# Side-chain replacements in an antibody Fv against a BolA family protein

The target is a BolA family protein from Gammaproteobacteria.

Target sequence: MNIEQMKDKLENALQLDECIVKGENGHFQVIAVSDIFTPLTRVKKQQLIYAVFVDEIATNAIHALTIKALTPAEWQKQKHFI

Starting Fv, with VH and VL each numbered sequentially: VH: QVQLQESGPGLVKPSETLSLTCTVSGGSMFSKHSSVGWIRQPPGKGLEWIGSIDRDGTTKYNPSLKSRVTISVDTSKNQFSLKMNSMTAADTAVYYCARATSFGDTNSPFKETVIILYWGQGTLVTVSS VL: QSALTQPPSVSGAPGQRVAISCTGSSANIGANYGVHWYQQLPRTAPKLLIYGGDIRVSGVPDRFSGSQSGTSASLVITGLQPEDEADYFCQSSDKSLKAEVFGTGTKVTVL

Modelled complex:
């Protein structure tokens, strides 16, 4: 699993404003931006992203996954520091 | 936080045109996958989706109302509007403006479902002579 | 003639379980469209409660749960509380109508 495949899978599964994937060798960071996160707790936002990769986590194609799930408003405030 | 406020007349005569405006404050009217639109509720009854417009200007209308409804946007004022022609007593309802976003899944070829995240307070429109 | 049908009312005593069905068709729920639920307290605008079938909005208690299967969806309230007395609406997309559709609405009464 490479970062382009992960990005494609996320963008096909969710209607994202922004999607940034970094990492290699099973250790990845995801930044995802969408209005769908607005009504959710931090834990629920992360669970939505984890659910996209349930198979890759189960097969150990992903060893570690760091998630930053942001609303568009949060993205506008944070994008210059990421 | 995004907030929506309806404005317009509370009383409309039969056969006349309803014109309502929704002012958006506390944020942008649109993000990439959002739309704005209108929903109504006759007193003591259920919700009826009227229609929506996205940031590209693409409109969708309830087929039962499509012939007499127009939804438009004025981005310079951060406002959108509803015009409904040929009003009758059956159109008496609370009218809500709303902002929605798309929620996709892998079985959807495009914007699969619409989630209504923000609702205005609603404004009662009575159609009476 | 609504595309999504709900029971007009359900009731329960505090602490009991109530369930609200949302019956659709192959054009909406059966076409794999997610179902969203809205709570409308008396004299207020509806607010989003659950989306995508089972995703609870922040601040919604765990006693609210949603599910969908086939052409139907369900909202379940366990441990019913007086503040749960409200109208509840399901909503989905419909590919035949090319429109958003709401359920007929259910009044929950707490006895």
């Amino acid at each position: 699993m490479n970062i382009e495949q992960m990005k494609d899978k996320l963008e096909n599964a969710l209607q994202l404003d922004e999607c940034i994937v970094k990492g290699e060798n099973g250790h990845f960071q995801v930044i995802a931006v969408s209005d769908i996160f607005t009504p959710l707790t931090r834990v629920k936002k992360q669970q939505l992203i984890y659910a996209v990769f349930v198979d890759e986590i189960a097969t150990n194609a992903i060893h570690a996954l760091t998630i930053k799930a942001l609303t568009p408003a949060e993205w506008q405030k944070q994008k210059h520091f990421i | 936080q995004v907030q929506l406020q309806e404005s317009g007349p509370g009383l409309v005569k039969p056969s006349e045109t309803l014109s309502l405006t929704c002012t958006v404050s506390g944020g942008s009217m649109f993000s990439k996958h959002s739309s704005v639109g209108w929903i109504r509720q006759p007193p003591g009854k259920g919700l009826e989706w009227i229609g929506s417009i996205d940031r590209d200007g693409t409109t969708k209308y309830n087929p039962s109302l499509k012939s007499r409804v127009t939804i438009s946007v004025d981005t310079s004022k951060n406002q959108f509007s509803l015009k409904m022609n040929s009003m009758t007593a059956a159109d008496t309802a609370v009218y809500y403006c709303a902002r929605a976003t798309s929620f996709g899944d892998t079985n959807s070829p495009f914007k699969e479902t619409v989630i209504i995240l923000y609702w205005g307070q609603g404004t009662l429109v009575t159609v009476s002579s | 003639q609504s595309a999504l049908t709900q029971p007009p009312s359900v009731s329960g005593a505090p602490g009991q379980r109530v369930a609200i069905s949302c019956t659709g068709s192959s054009a909406n729920i059966g076409a794999n469209y997610g179902v969203h639920w809205y709570q409308q307290l008396p004299r207020t605008a509806p607010k989003l409660l659950i989306y995508g079938g089972d995703i609870r909005v922040s601040g919604v208690p765990d006693r609210f749960s949603g599910s969908q299967s086939g052409t139907s969806a369900s909202l379940v309230i366990t441990g019913l509380q007086p503040e749960d007395e409200a109208d509840y609406f399901c909503q989905s997309s419909d590919k035949s109508l090319k429109a958003e559709v709401f359920g007929t609405g259910t009044k929950v009464t707490v006895l």

All structures and outcomes here are computed predictions, and none has been checked by experiment.

## Round 1: VL p.Arg56Gln

VL Arg56, in CDR-L2, holds its positive charge near target Lys44. With glutamine there, predicted affinity increases, and this design becomes the incumbent. Gln56 only grazes target Leu40 and Lys44, so the gain probably comes from relieving charge repulsion.

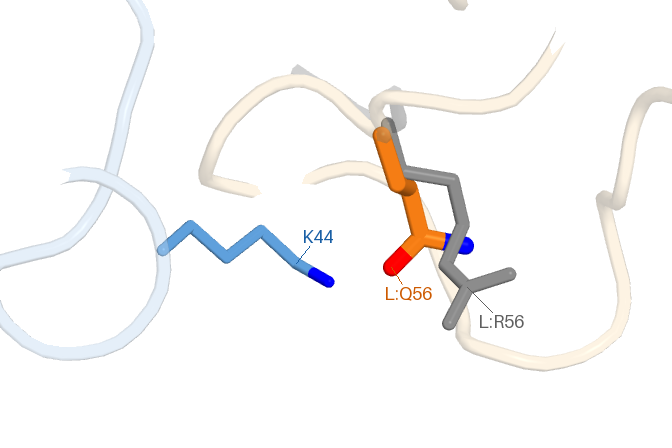
VL p.Arg56Gln beside target Lys44, with the old side chain gray, the new one orange and target residues blue. Only one of the repeated predictions is pictured each time, with dashes for its possible hydrogen bonds; the text follows the consensus of the predictions, so the two can differ.

## Round 2: VH p.Ser108Asn

VH Ser108 lies in CDR-H3 and has no lasting contact with the target. The replacement scores below the incumbent and is dropped. Asn108 also stays clear of the target, while VH Thr106 gains contact with target Ala13. These contacts do not explain the loss.

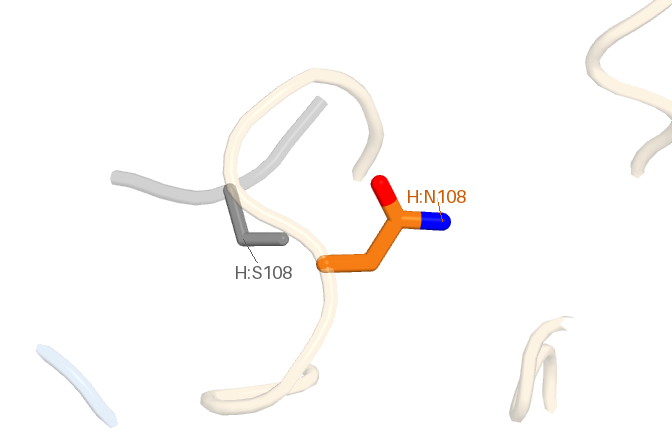
VH p.Ser108Asn, with no target residue near enough to draw.

## Round 3: VH p.Gly104Ser

VH Gly104, in CDR-H3, hydrogen-bonds through its backbone to target Gln15. Serine is computed to be unfavorable, so glycine stays. Ser104 keeps that bond and adds another to Gln15, and VH Thr106 meets target Ala13. Despite the extra contacts, the loop may need a backbone shape that glycine adopts more easily.

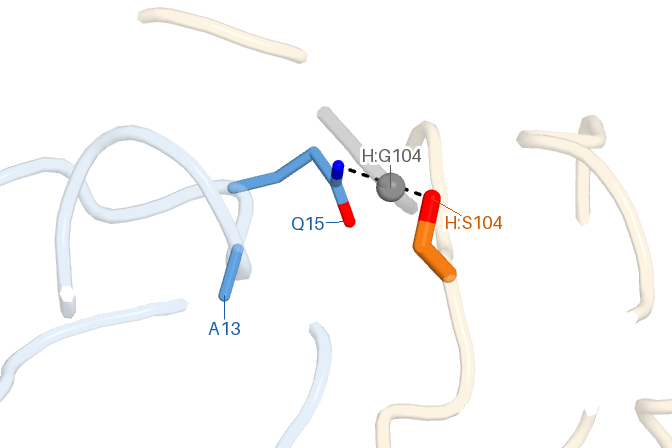
VH p.Gly104Ser with target Ala13 and Gln15.

## Round 4: VH p.Phe110Ser + p.Tyr118Trp

In CDR-H3, VH Phe110 makes no persistent target contact, and VH Tyr118 just brushes target Thr38. The pair scores above the incumbent, and both are carried forward. Ser110 remains off the interface, while Trp118 rests against target Asp35 and Thr38. The larger ring plausibly covers this surface better, but the two replacements cannot be credited separately.

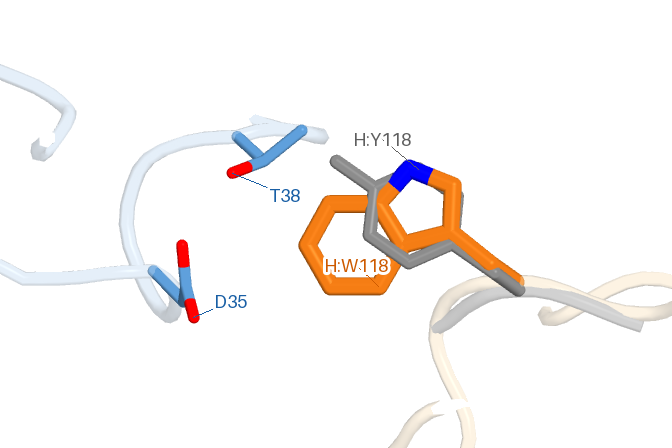
VH p.Tyr118Trp with target Asp35 and Thr38.

## Round 5: VH p.Asp105Tyr + p.Ile115Leu

These CDR-H3 positions touch the target lightly, VH Asp105 at Ala13 and VH Ile115 at Ile36. Predicted affinity increases, making the pair part of the incumbent. Tyr105 reaches a nonpolar patch of target Leu14, Leu48, Ala51 and Val52, while Leu115 has no regular contact. The gain could reflect the new packing, the removal of a charge near that patch, or the change at VH 115.

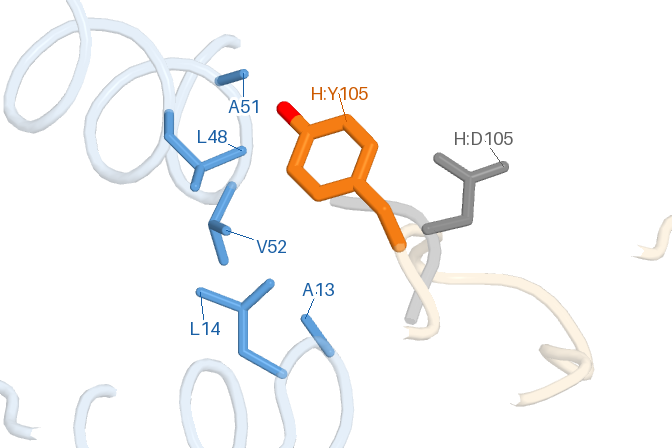
VH p.Asp105Tyr with target Ala13, Leu14, Leu48, Ala51 and Val52.

## Round 6: VL p.Ile55Tyr

VL Ile55, in CDR-L2, sits against target Leu40. The tyrosine variant scores far below the incumbent and is discarded. Tyr55 contacts target Leu48 instead, VH Tyr105 loses target Ala51, and VL Leu48 gains target Pro39. The ring may be too bulky for a space that suits a compact aliphatic side chain.

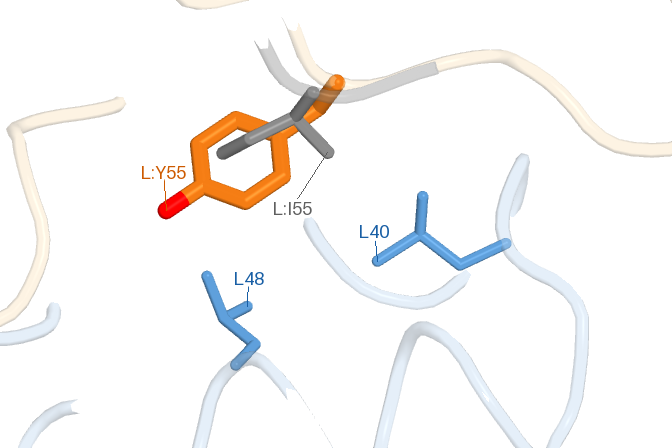
VL p.Ile55Tyr with target Leu40 and Leu48.

## Round 7: VH p.Tyr105Thr

VH Tyr105 covers target Leu14, Leu48, Ala51 and Val52. With threonine, predicted affinity is essentially unchanged, and the incumbent keeps tyrosine. Thr105 merely skims target Ala13, and the backbone bond from VH Gly104 to target Gln15 disappears. The ring's packing therefore seems dispensable, suggesting that round 5 owed more to losing aspartate or to VH Leu115.

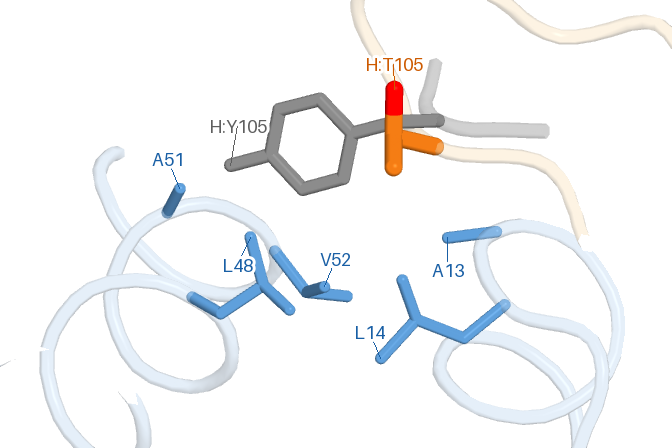
VH p.Tyr105Thr with target Ala13, Leu14, Leu48, Ala51 and Val52.

## Round 8: VH p.Ser31Arg + VL p.Tyr51Phe

VH Ser31, in CDR-H1, hydrogen-bonds to target Asp35 and touches Pro72. VL Tyr51, a framework residue, hydrogen-bonds to the backbone of target Ile36 and lies against Pro39 and Leu40. The combination is computed to be unfavorable and is set aside.

Both new residues keep the packing but lose the hydrogen bond. VH Lys32 also lets go of target Asp17, and VH Tyr105 of target Ala51. Either missing hydroxyl could account for the decline.

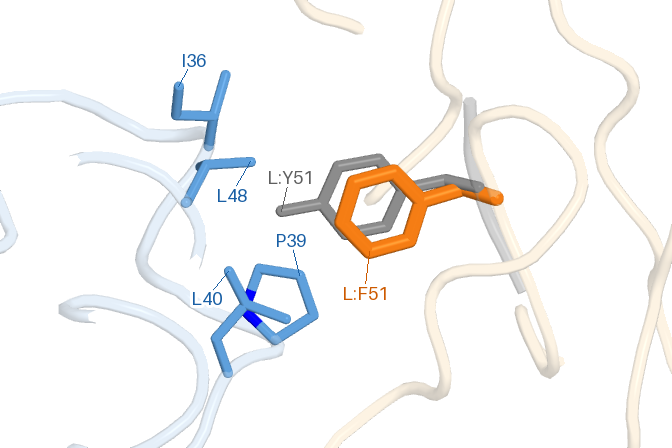
VL p.Tyr51Phe with target Ile36, Pro39, Leu40 and Leu48.

## Round 9: VL p.Tyr51Arg

VL Tyr51 still bonds to the target's Ile36 backbone and leans on Pro39 and Leu40. Predicted affinity decreases sharply with arginine, so tyrosine remains. The complex cannot be modelled reliably, leaving no new contacts to interpret. A flexible, charged side chain is probably a poor substitute for a ring that both packs and hydrogen-bonds.

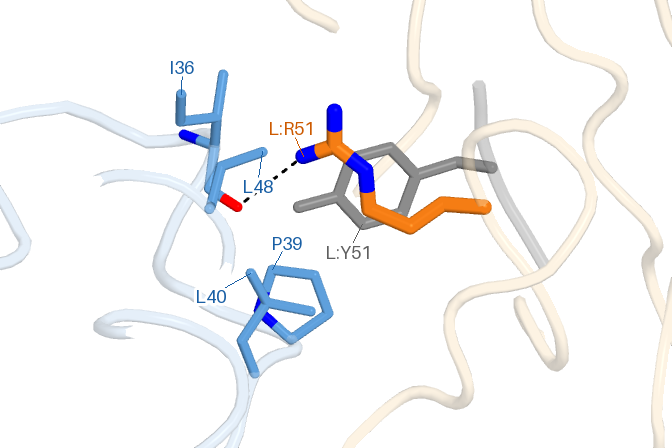
VL p.Tyr51Arg with target Ile36, Pro39, Leu40 and Leu48.

## Round 10: VH p.Thr101Arg + p.Ser102Thr

In CDR-H3, VH Thr101 contacts target Asp35, and VH Ser102 contacts target Gln15. This pair scores far below the incumbent and is not kept. No dependable binding arrangement emerges. Arginine near an aspartate can look attractive, but added bulk at either position may crowd the interface.

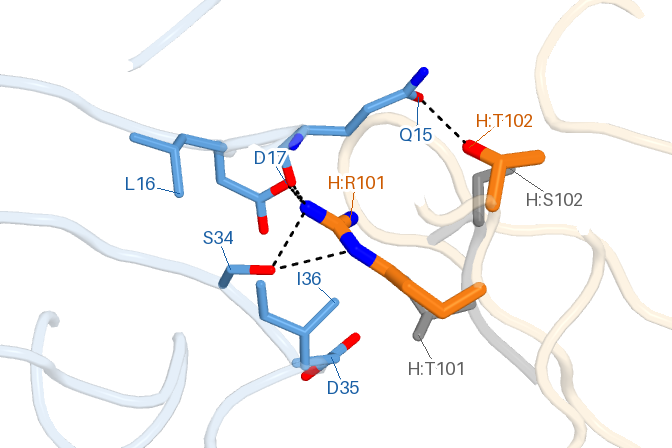
VH p.Thr101Arg + p.Ser102Thr with target Gln15, Leu16, Asp17, Ser34, Asp35 and Ile36.

## Round 11: VL p.Val57Ala

VL Val57, in CDR-L2, nestles against target Pro39. Shortening it is computed to be unfavorable, and valine is retained. Ala57 makes only glancing contact with target Pro39 and Lys44. Elsewhere, VL Gln56 hydrogen-bonds to target Lys44, VL Leu48 reaches target Pro39, and VH Thr106 meets target Ala13. These additions apparently cannot make up for valine's fit against the proline.

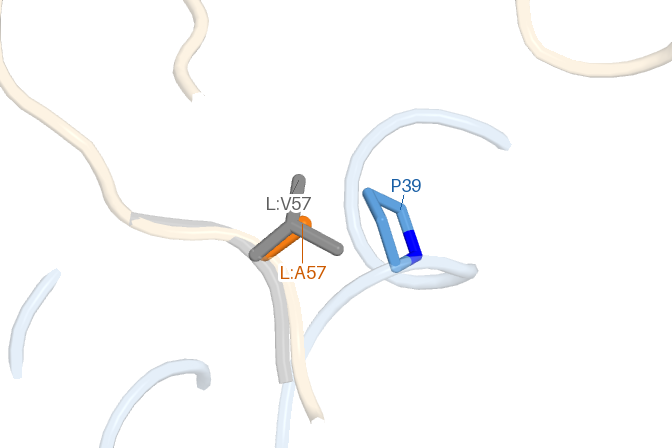
VL p.Val57Ala with target Pro39.

## Round 12: VH p.Lys32Met + VL p.Ser58His

VH Lys32, in CDR-H1, touches target Asp17 and bonds to it through its backbone. VL Ser58, in CDR-L2, shares a backbone hydrogen bond with target Pro39 and touches Leu40. Predicted affinity decreases, and neither replacement is adopted. All those contacts survive, and His58 adds target Thr41, so contacts alone give no explanation. Losing a positive charge near Asp17 is one possibility.

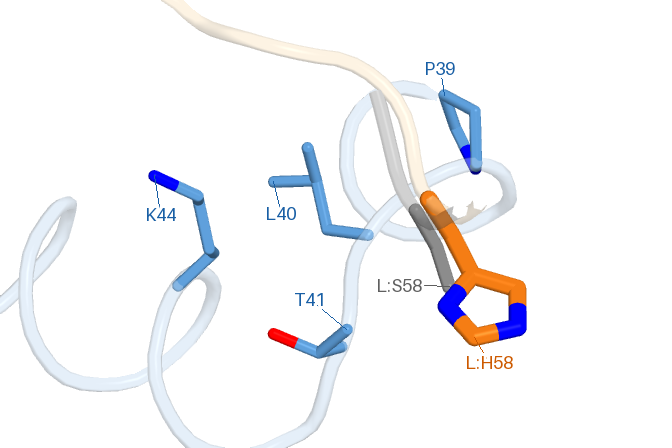
VL p.Ser58His with target Pro39, Leu40, Thr41 and Lys44.

## Round 13: VH p.Asn107Pro

VH Asn107, in CDR-H3, has no sustained contact with the target. The proline variant scores above the incumbent and takes its place. Pro107 makes no lasting contact either, though VH Thr106 gains target Ala13 and VH Tyr105 loses target Ala51. Proline may stiffen the loop in a useful shape. The Ala13 contact alone is an unlikely cause, since it also appears in rounds 2, 3 and 11.

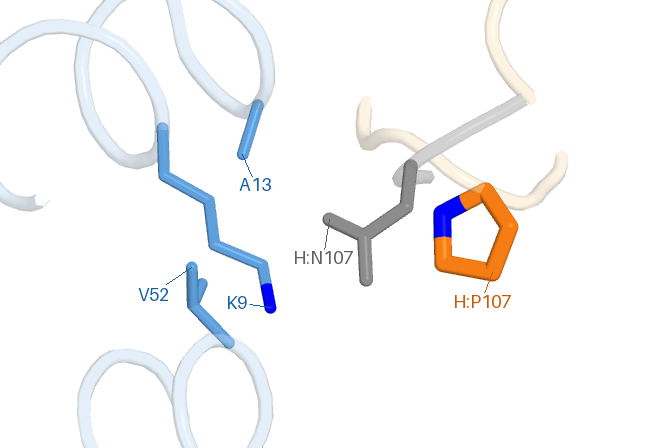
VH p.Asn107Pro with target Lys9, Ala13 and Val52.

## Round 14: VH p.Gly104Tyr + VL p.Val57Gly

VH Gly104 bonds through its backbone to target Gln15, and VL Val57 rests on target Pro39. Together the replacements are computed to be unfavorable, and the incumbent stands.

Tyr104 trades the Gln15 bond for hydrogen bonds to the backbone of target Glu11 and Leu14, and lies along Ala13, Leu14 and Gln15. Gly57 scarcely reaches target Pro39, and among other shifts VL Ile55 loses target Leu40. Rounds 3 and 11 suggest that either replacement could be costly.

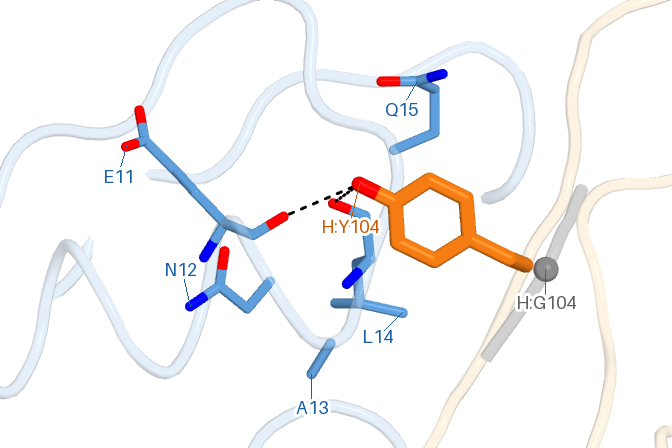
VH p.Gly104Tyr with target Glu11, Asn12, Ala13, Leu14 and Gln15.

## Round 15: VH p.Thr106Asn + p.Val114Gly

In CDR-H3, VH Thr106 hydrogen-bonds to the backbone of target Asn12 and Ala13 and also packs against Ala13. VH Val114 has no consistent target contact. The pair scores below the incumbent and is dropped.

Neither new residue engages the target. VH Thr101, Phe103 and Gly104 lose their contacts with target Asp35, Ile36 and Gln15, respectively, while VH Glu112 gains target Ile36. The loop seems to shift, whether from losing the threonine anchor or from glycine's flexibility.

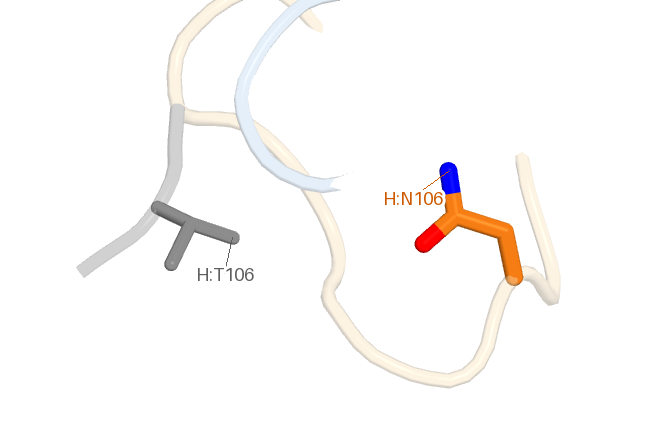
VH p.Thr106Asn, with the old binder laid onto the new pose and no target residue near enough to draw.

## The resulting design

The best design comes from round 13 and scores far above the start, with a confidently predicted interface. It carries VL p.Arg56Gln and VH p.Asp105Tyr + p.Asn107Pro + p.Phe110Ser + p.Ile115Leu + p.Tyr118Trp.

Final Fv: VH: QVQLQESGPGLVKPSETLSLTCTVSGGSMFSKHSSVGWIRQPPGKGLEWIGSIDRDGTTKYNPSLKSRVTISVDTSKNQFSLKMNSMTAADTAVYYCARATSFGYTPSPSKETVLILWWGQGTLVTVSS VL: QSALTQPPSVSGAPGQRVAISCTGSSANIGANYGVHWYQQLPRTAPKLLIYGGDIQVSGVPDRFSGSQSGTSASLVITGLQPEDEADYFCQSSDKSLKAEVFGTGTKVTVL

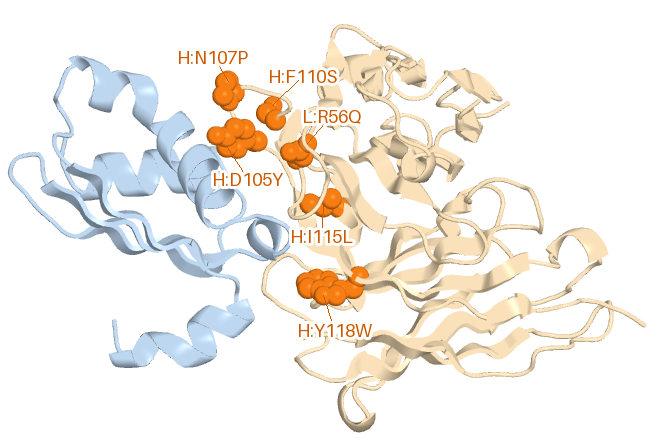
The whole final complex, with the target pale blue, the binder pale orange and side chains that differ from the start as orange spheres.

## What the predictions favor

Around target Ile36, Pro39 and Leu40, the predictions favor tyrosine at VL 51 and branched aliphatic side chains at VL 55 and 57. Near target Lys44, they prefer neutral glutamine to arginine at VL 56.

Target Asp35 is met by a hydrogen bond from VH Ser31, a salt bridge from VH Arg99, and packing from VH Thr101, Leu117 and Trp118, though none is tested alone. Target Asn12 through Asp17 is held largely by hydrogen bonds involving backbone atoms, with VH Lys32, His33, Gly104 and Thr106. Here the predictions favor glycine at VH 104 and proline at VH 107, while VH 105 accepts neutral tyrosine or threonine about equally.

The clearest things to avoid are arginine at VL 51, a bulky ring at VL 55, enlarging VH 101 and 102 together, and trimming VL 57. Against this target, extra contacts alone do not reliably raise predicted affinity.